User: What surface does this minibinder cover on its target, a STAS domain-containing protein from Eubacteriales?

Target sequence: MINMNINEDEKRVYIDVSGFISKKEASNFLNTYKQTMKNKKISLYKLVVSPSFFECEDEEDIRTVCMSFLKTGYKKIYLVDEENYIMNNLSLKPIEKKLFLKSVKVVNTKGAIK

Starting binder sequence: SEAERIARKLRALRADTDEVVVVAAREPEPDLRDNIESVLRVIQTIIGKHLAVAGEAGTDEDALEYLREKLAELQSENQDIIEALEAARARR

Structure prediction before any mutation:
Amino acid sequence: MINMNINEDEKRVYIDVSGFISKKEASNFLNTYKQTMKNKKISLYKLVVSPSFFECEDEEDIRTVCMSFLKTGYKKIYLVDEENYIMNNLSLKPIEKKLFLKSVKVVNTKGAIK
Amino acid sequence: SEAERIARKLRALRADTDEVVVVAAREPEPDLRDNIESVLRVIQTIIGKHLAVAGEAGTDEDALEYLREKLAELQSENQDIIEALEAARARR
Repeated sequence: MINMNINEDEKRVYIDVSGFISKKEASNFLNTYKQTMKNKKISLYKLVVSPSFFECEDEEDIRTVCMSFLKTGYKKIYLVDEENYIMNNLSLKPIEKKLFLKSVKVVNTKGAIK
Repeated sequence: SEAERIARKLRALRADTDEVVVVAAREPEPDLRDNIESVLRVIQTIIGKHLAVAGEAGTDEDALEYLREKLAELQSENQDIIEALEAARARR
């Protein structure tokens, strides 16, 4: 499941990921995400991605979603990766990973997010 | 103004990135070529969005600080791509 909650007062987009993610769910999320972000001045927003243990039907969808987040142009992106699960299992190609690490602040807890 | 200076640097970086796109298209190794082209499209998109932010920034110090940080990140990412392409050619 991929859930998105936008807090307009904080100017934050919260994305929580857990469980099994089908190709259809990933595609539907991306379409909804892109549509939602068109209407916002995104440079004012921070993104907070909080994955729990999850599995994708197609692991390429992880890469596609990551690249879409990078393209959005957030003020800052936080990845909450409590046990380095994402960093240990990230399927990004080497140059994509460099871009990701420059663009995303990886934190171990939500408490480190300002 | 600082916003105008940042905008000029972003436009220069866009021009540099466009040149890197041409060089990357000539890379014969398909996995490296595809990887670099994917990242260049992201950089181009982000440059365009930050040019819009620069046009609206004026003297807003929060916006200017954001733009300085993003410009430095994009310059570093573009340089890393250039170095990857040069390293690949040196190995051939």

Advisor: The modelled site is a mostly helical surface with adjoining loops and a little strand, where hydrophobic side chains lie among many lysines. Every structure and every effect on binding here is a computed judgement of the interface, with no measurement behind it.

User: Call the best design so far the template, beginning with this 92-residue binder. Is a mutant with valine in place of Ile36, in helix 2, a poorer binder than the template?

Advisor: The starting design has no reliable pose, so Ile36 has no assignable contacts. The mutant is predicted to be an equivalent binder, and the template stays. Trimming one carbon leaves the pose uncertain.

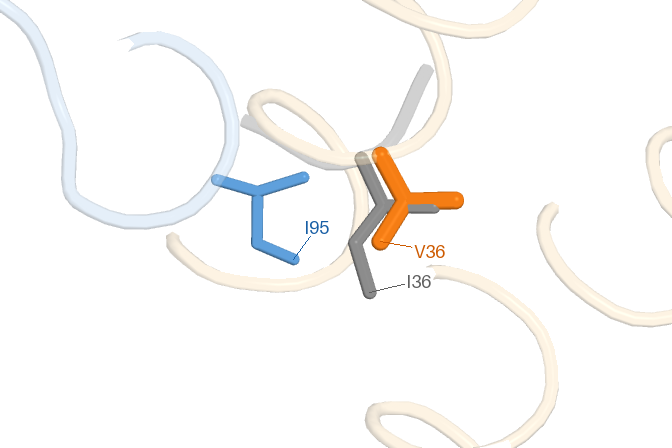
Valine in place of Ile36, with the old side chain gray, the new one orange and target Ile95 blue. Throughout, dashed lines are the polar contacts of just the one model drawn; the description keeps to bonds found in a majority of the models.

User: Should I worry about histidine in place of Ser76, in helix 3?

Advisor: What Ser76 touches is also unknown. Yes, binding is predicted to worsen, so serine stays. Neither design has a dependable pose that could explain why.

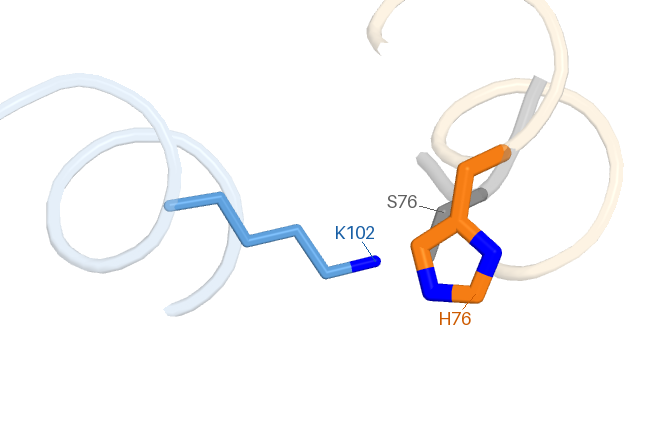
Histidine in place of Ser76, shown with target Lys102.

User: Is methionine in place of Lys49, in helix 2, going to make binding worse?

Advisor: The partners of Lys49 cannot be read from this template. Yes, the prediction is worse, and lysine stays. Methionine is similarly long but lacks the charged amine, which may matter, though there are no trustworthy contacts to confirm it.

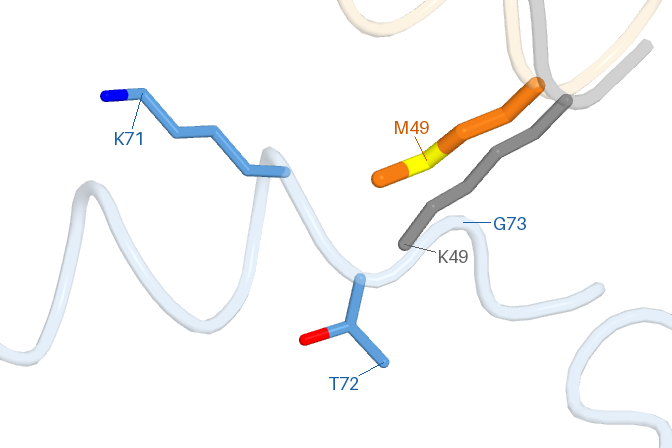
Methionine in place of Lys49, shown with target Lys71, Thr72 and Gly73.

User: With tyrosine in place of Lys49 and, in helix 3, phenylalanine in place of Tyr66, does the binder hold on as well as before?

Advisor: Neither original residue can be placed against the target. No, the mutant is predicted to hold on less well and is set aside. Its pose is unresolved too, and either change could be responsible.

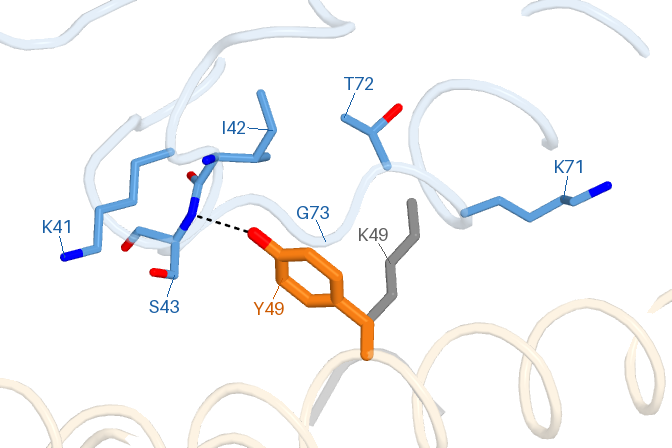
Tyrosine in place of Lys49, with target residues including Lys41, Lys71 and Thr72.

User: Good or bad for binding: serine in place of Glu77, in helix 3?

Advisor: Glu77 has no defined contacts to go by. The change is predicted to be good, and this mutant becomes the template. The binder now takes a credible pose, with Ser77 just brushing target Leu99 and Lys102. Since serine contributes so little contact, the benefit probably comes from removing a larger, charged side chain that fits poorly there.

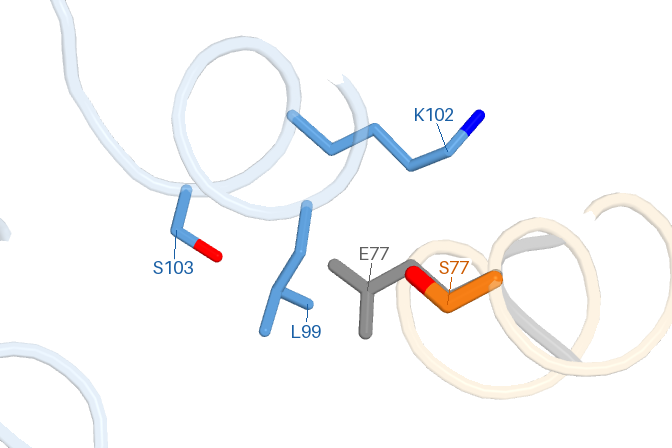
Serine in place of Glu77, shown with target Leu99, Lys102 and Ser103.

User: Is a mutant with glutamate in place of Asp34 and valine in place of Ile36 a poorer binder?

Advisor: Both sit in helix 2, where Asp34 grazes target Lys93 and Ile36 grazes target Ile95. No, it is modelled as an equivalent binder, and neither change is kept. The new residues make the same faint contacts, as seems reasonable for such conservative replacements.

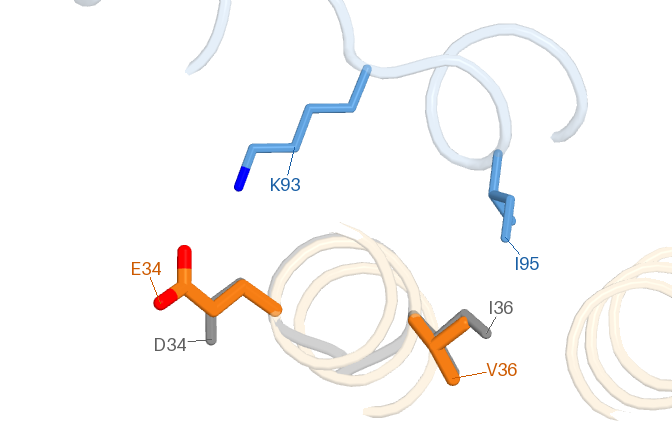
Valine in place of Ile36 and glutamate in place of Asp34, shown with target Lys93 and Ile95.

User: Should I worry about tryptophan in place of Val42?

Advisor: Val42, in helix 2, nestles against target Leu70, Lys71 and Leu99. Yes, binding is predicted to worsen, so valine stays. Tryptophan keeps those partners, reaches target Met67 and hydrogen-bonds to the backbone of target Leu70. Binder Ser77 also settles against target Leu99, and binder Asp80 gains a salt bridge to target Lys98.

However, binder Lys49 loses its hydrogen bonds to the backbone of target Lys71 and Thr72. The bulky ring may shift the helix, costing more than the added contacts repay.

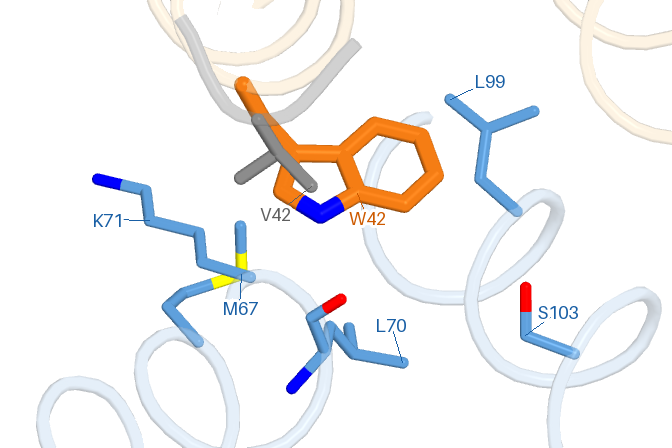
Tryptophan in place of Val42, with target residues including Met67, Leu70, Lys71 and Leu99.

User: With leucine in place of Ile46, does the binder still hold on as well?

Advisor: Ile46, in helix 2, only skims target Leu70 and Lys71. Yes, the mutant is predicted to hold on far better, and it becomes the template. Leu46 rests firmly against target Lys71. Elsewhere, binder Lys70 gains a hydrogen bond to the backbone of target Tyr74, while binder Glu56 loses its salt bridge to target Lys41.

Leucine branches farther from the backbone than isoleucine, which suits a helix and may fit better against the hydrocarbon stem of the target's lysine.

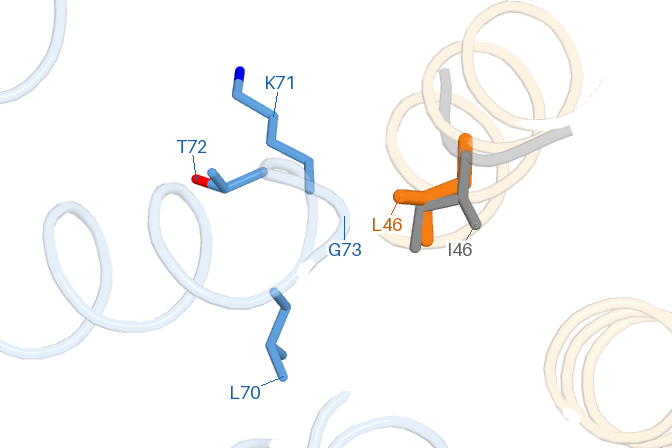
Leucine in place of Ile46, shown with target Leu70, Lys71, Thr72 and Gly73.

User: On this template, is valine in place of Ile36 going to make binding worse?

Advisor: Ile36 makes only glancing contact with target Ile95. No, the two designs are expected to bind about equally, so isoleucine stays. Valine touches the same residue just as lightly. Binder Ser38 gains a hydrogen bond to target Arg63 and binder Ala84 meets target Ile95, with no evident net benefit.

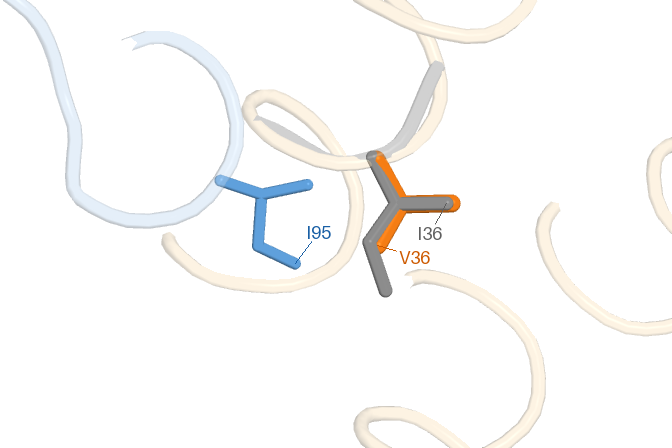
Valine in place of Ile36, shown with target Ile95.

User: Good or bad for binding: tyrosine in place of Ser77?

Advisor: In this template Ser77 lies against target Lys102. The change is predicted to be bad, and serine stays. Tyrosine presses on target Leu99 and Lys102 and hydrogen-bonds to target Ser103, so the contacts alone do not explain the loss. With both glutamate and tyrosine trailing serine, the position seems to prefer something small.

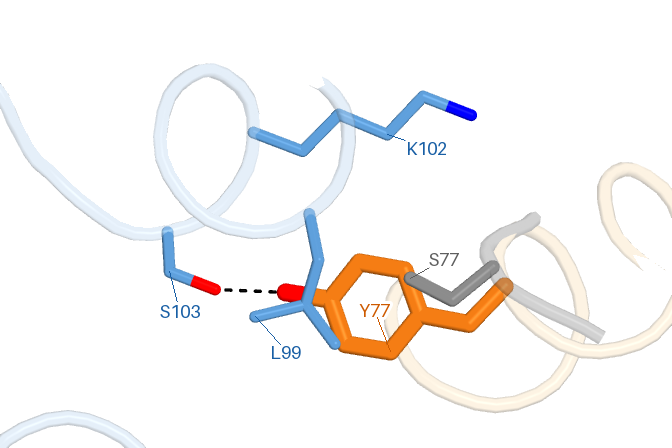
Tyrosine in place of Ser77, shown with target Leu99, Lys102 and Ser103.

User: Is a mutant with phenylalanine in place of Leu46 and asparagine in place of Asp80 a poorer binder?

Advisor: Leu46 leans on target Lys71, while Asp80, in helix 3, lies against target Lys98 and forms a salt bridge with target Lys102. Yes, it is predicted to be a far poorer binder, and the template stands. The mutant has no reliable pose. The ring may be too bulky, or the lost negative charge may matter, but the two effects cannot be separated.

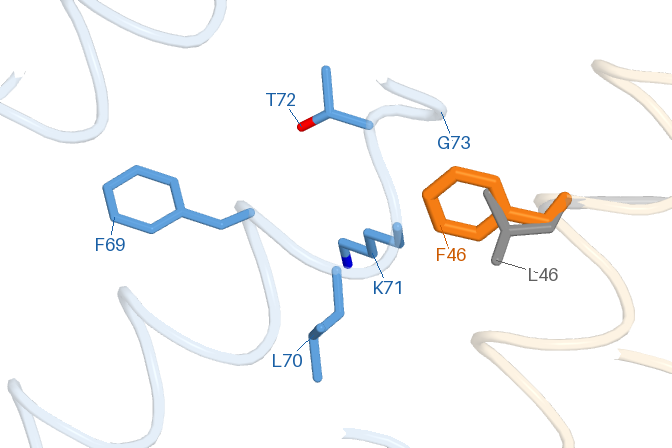
Phenylalanine in place of Leu46, laid onto the earlier design's pose, with target residues Phe69 through Gly73.

User: Should I worry about glutamate in place of Lys70 together with glutamine in place of Glu73, both in helix 3?

Advisor: Lys70 hydrogen-bonds to the backbone of target Tyr74 and Lys75 and rests against the latter, while Glu73 grazes target Lys102 and Ser103. Yes, binding is predicted to worsen, so neither change is kept.

Glu70 finds no lasting contact, and Gln73 still only grazes the same pair. Binder Ser76 loses its hydrogen bond to target Lys102, and binder Ser77 its packing there. Glutamate cannot donate hydrogen bonds to backbone carbonyls as lysine does, which is a plausible cause, although that change is not tested alone.

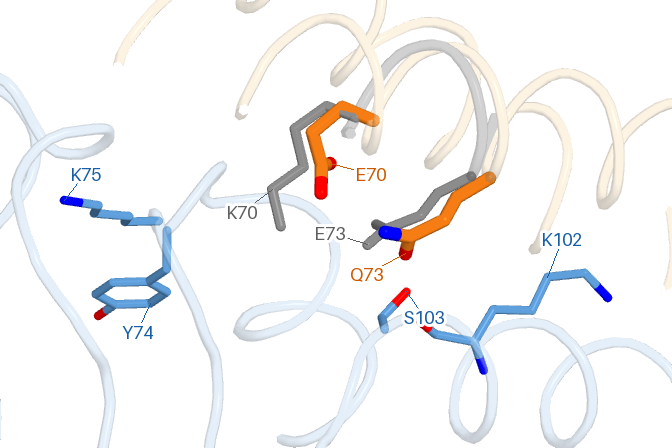
Glutamate in place of Lys70 and glutamine in place of Glu73, shown with target Tyr74, Lys75, Lys102 and Ser103.

User: Is a mutant with leucine in place of both Lys49 and Lys70 going to bind worse?

Advisor: Lys49 hydrogen-bonds to the backbone of target Lys71 and Thr72, and Lys70 to that of target Tyr74 and Lys75. Yes, predicted binding is far worse, and both lysines stay. No dependable pose remains. Leucine side chains cannot make those bonds, which suggests that one or both lysines help anchor the binder.

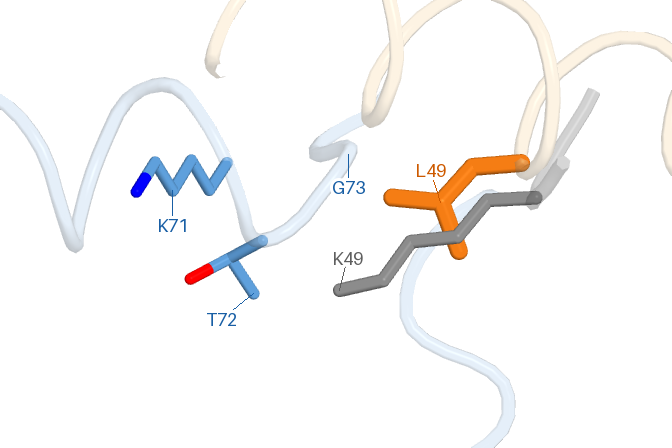
Leucine in place of Lys49, shown with target Lys71, Thr72 and Gly73.

User: With glycine in place of Asn35 and leucine in place of Glu73, does the binder still hold on as well?

Advisor: Asn35, in helix 2, sits against target Lys93 and Ile95 and hydrogen-bonds to the backbone of target Glu96. Glu73 skims target Lys102 and Ser103. Yes, the mutant is predicted to hold on even better, and it becomes the template.

Leu73 now fits snugly against target Lys102 and Ser103, while Gly35 only brushes the asparagine's former partners. Binder Asp31 gains a salt bridge to target Lys93, and binder Asp34 lies against that lysine and pairs with target Arg63. Binder Ser77 loses its packing against target Lys102. Glycine may let the aspartates approach, and leucine may suit the lysine's stem, but neither change can take the credit alone.

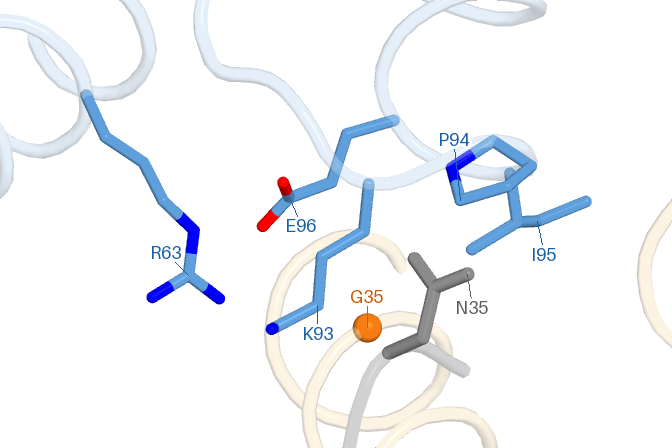
Glycine in place of Asn35, with target residues including Arg63, Lys93, Ile95 and Glu96.

User: Good or bad for binding: glutamate in place of Thr45?

Advisor: Thr45, in helix 2, rests on target Lys71. The prediction is neither good nor bad, so threonine stays. Glutamate keeps that contact and adds a salt bridge to the same lysine, a gain perhaps offset by the cost of drawing both charges out of water.

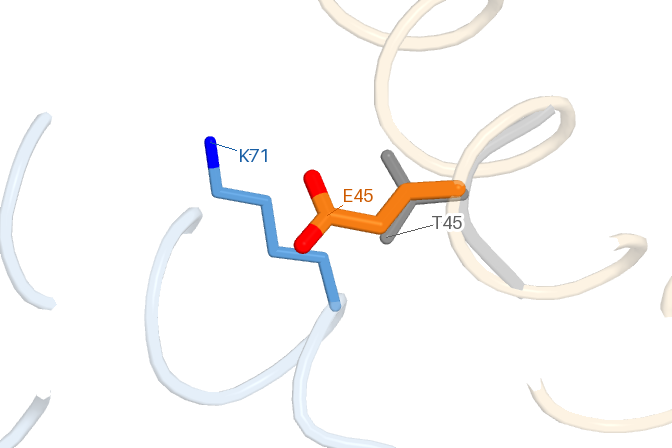
Glutamate in place of Thr45, shown with target Lys71.

User: Should I worry about threonine in place of Asp34?

Advisor: Asp34 forms salt bridges with target Arg63 and Lys93 and lies against the lysine. No, the change seems to leave predicted binding alone, and the template stays. Threonine only grazes target Lys93, and binder Asp31 loses its bridge there too, so these charge pairs appear dispensable.

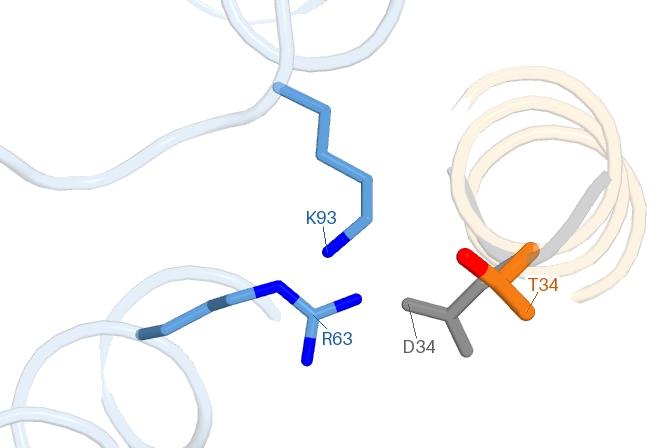
Threonine in place of Asp34, shown with target Arg63 and Lys93.

User: Which design ranks best overall?

Advisor: It is the one with glycine in place of Asn35, leucine in place of Ile46, leucine in place of Glu73 and serine in place of Glu77. It is predicted to bind far better than the start, with a confidently modelled interface.

Its sequence: SEAERIARKLRALRADTDEVVVVAAREPEPDLRDGIESVLRVIQTLIGKHLAVAGEAGTDEDALEYLREKLALLQSSNQDIIEALEAARARR

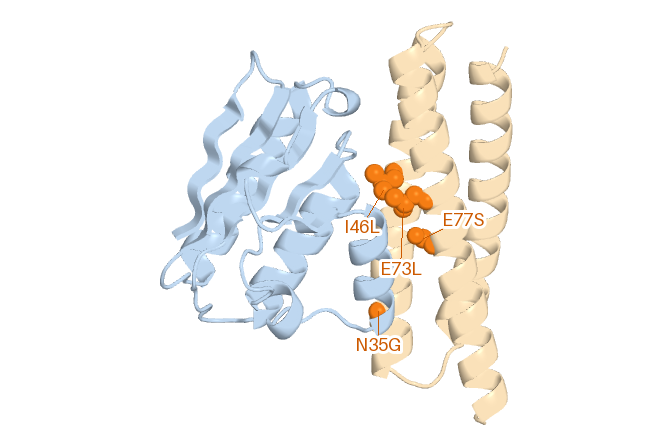
The whole final complex, with the target pale blue, the binder pale orange and the side chains that differ from the start as orange spheres.

User: What does this target want from a binder?

Advisor: The predictions favor moderately sized nonpolar side chains on helices 2 and 3. Binder Val39 and Val42 together cover target Leu70, Ile95 and Leu99, while binder Leu46 and Leu73 lie against target Lys71 and Lys102, respectively. They also favor lysines at binder positions 49 and 70, donating hydrogen bonds to the target backbone between Lys71 and Lys75, even on this lysine-rich surface.

Near target Lys102, the favored arrangement is a hydrogen-bonding serine at binder position 76 and a small residue at 77. Binder Asp80 adds a salt bridge there, though its individual worth, like that of binder Gly35 and Leu73, is untested. Binder positions 34, 36 and 45 tolerate the replacements tried.

The predictions argue against tryptophan at binder position 42, histidine at 76, glutamate or tyrosine at 77, possibly phenylalanine at 46, and giving up the lysines that reach the target's backbone. On this surface, they reward a good fit more than added contacts or extra salt bridges.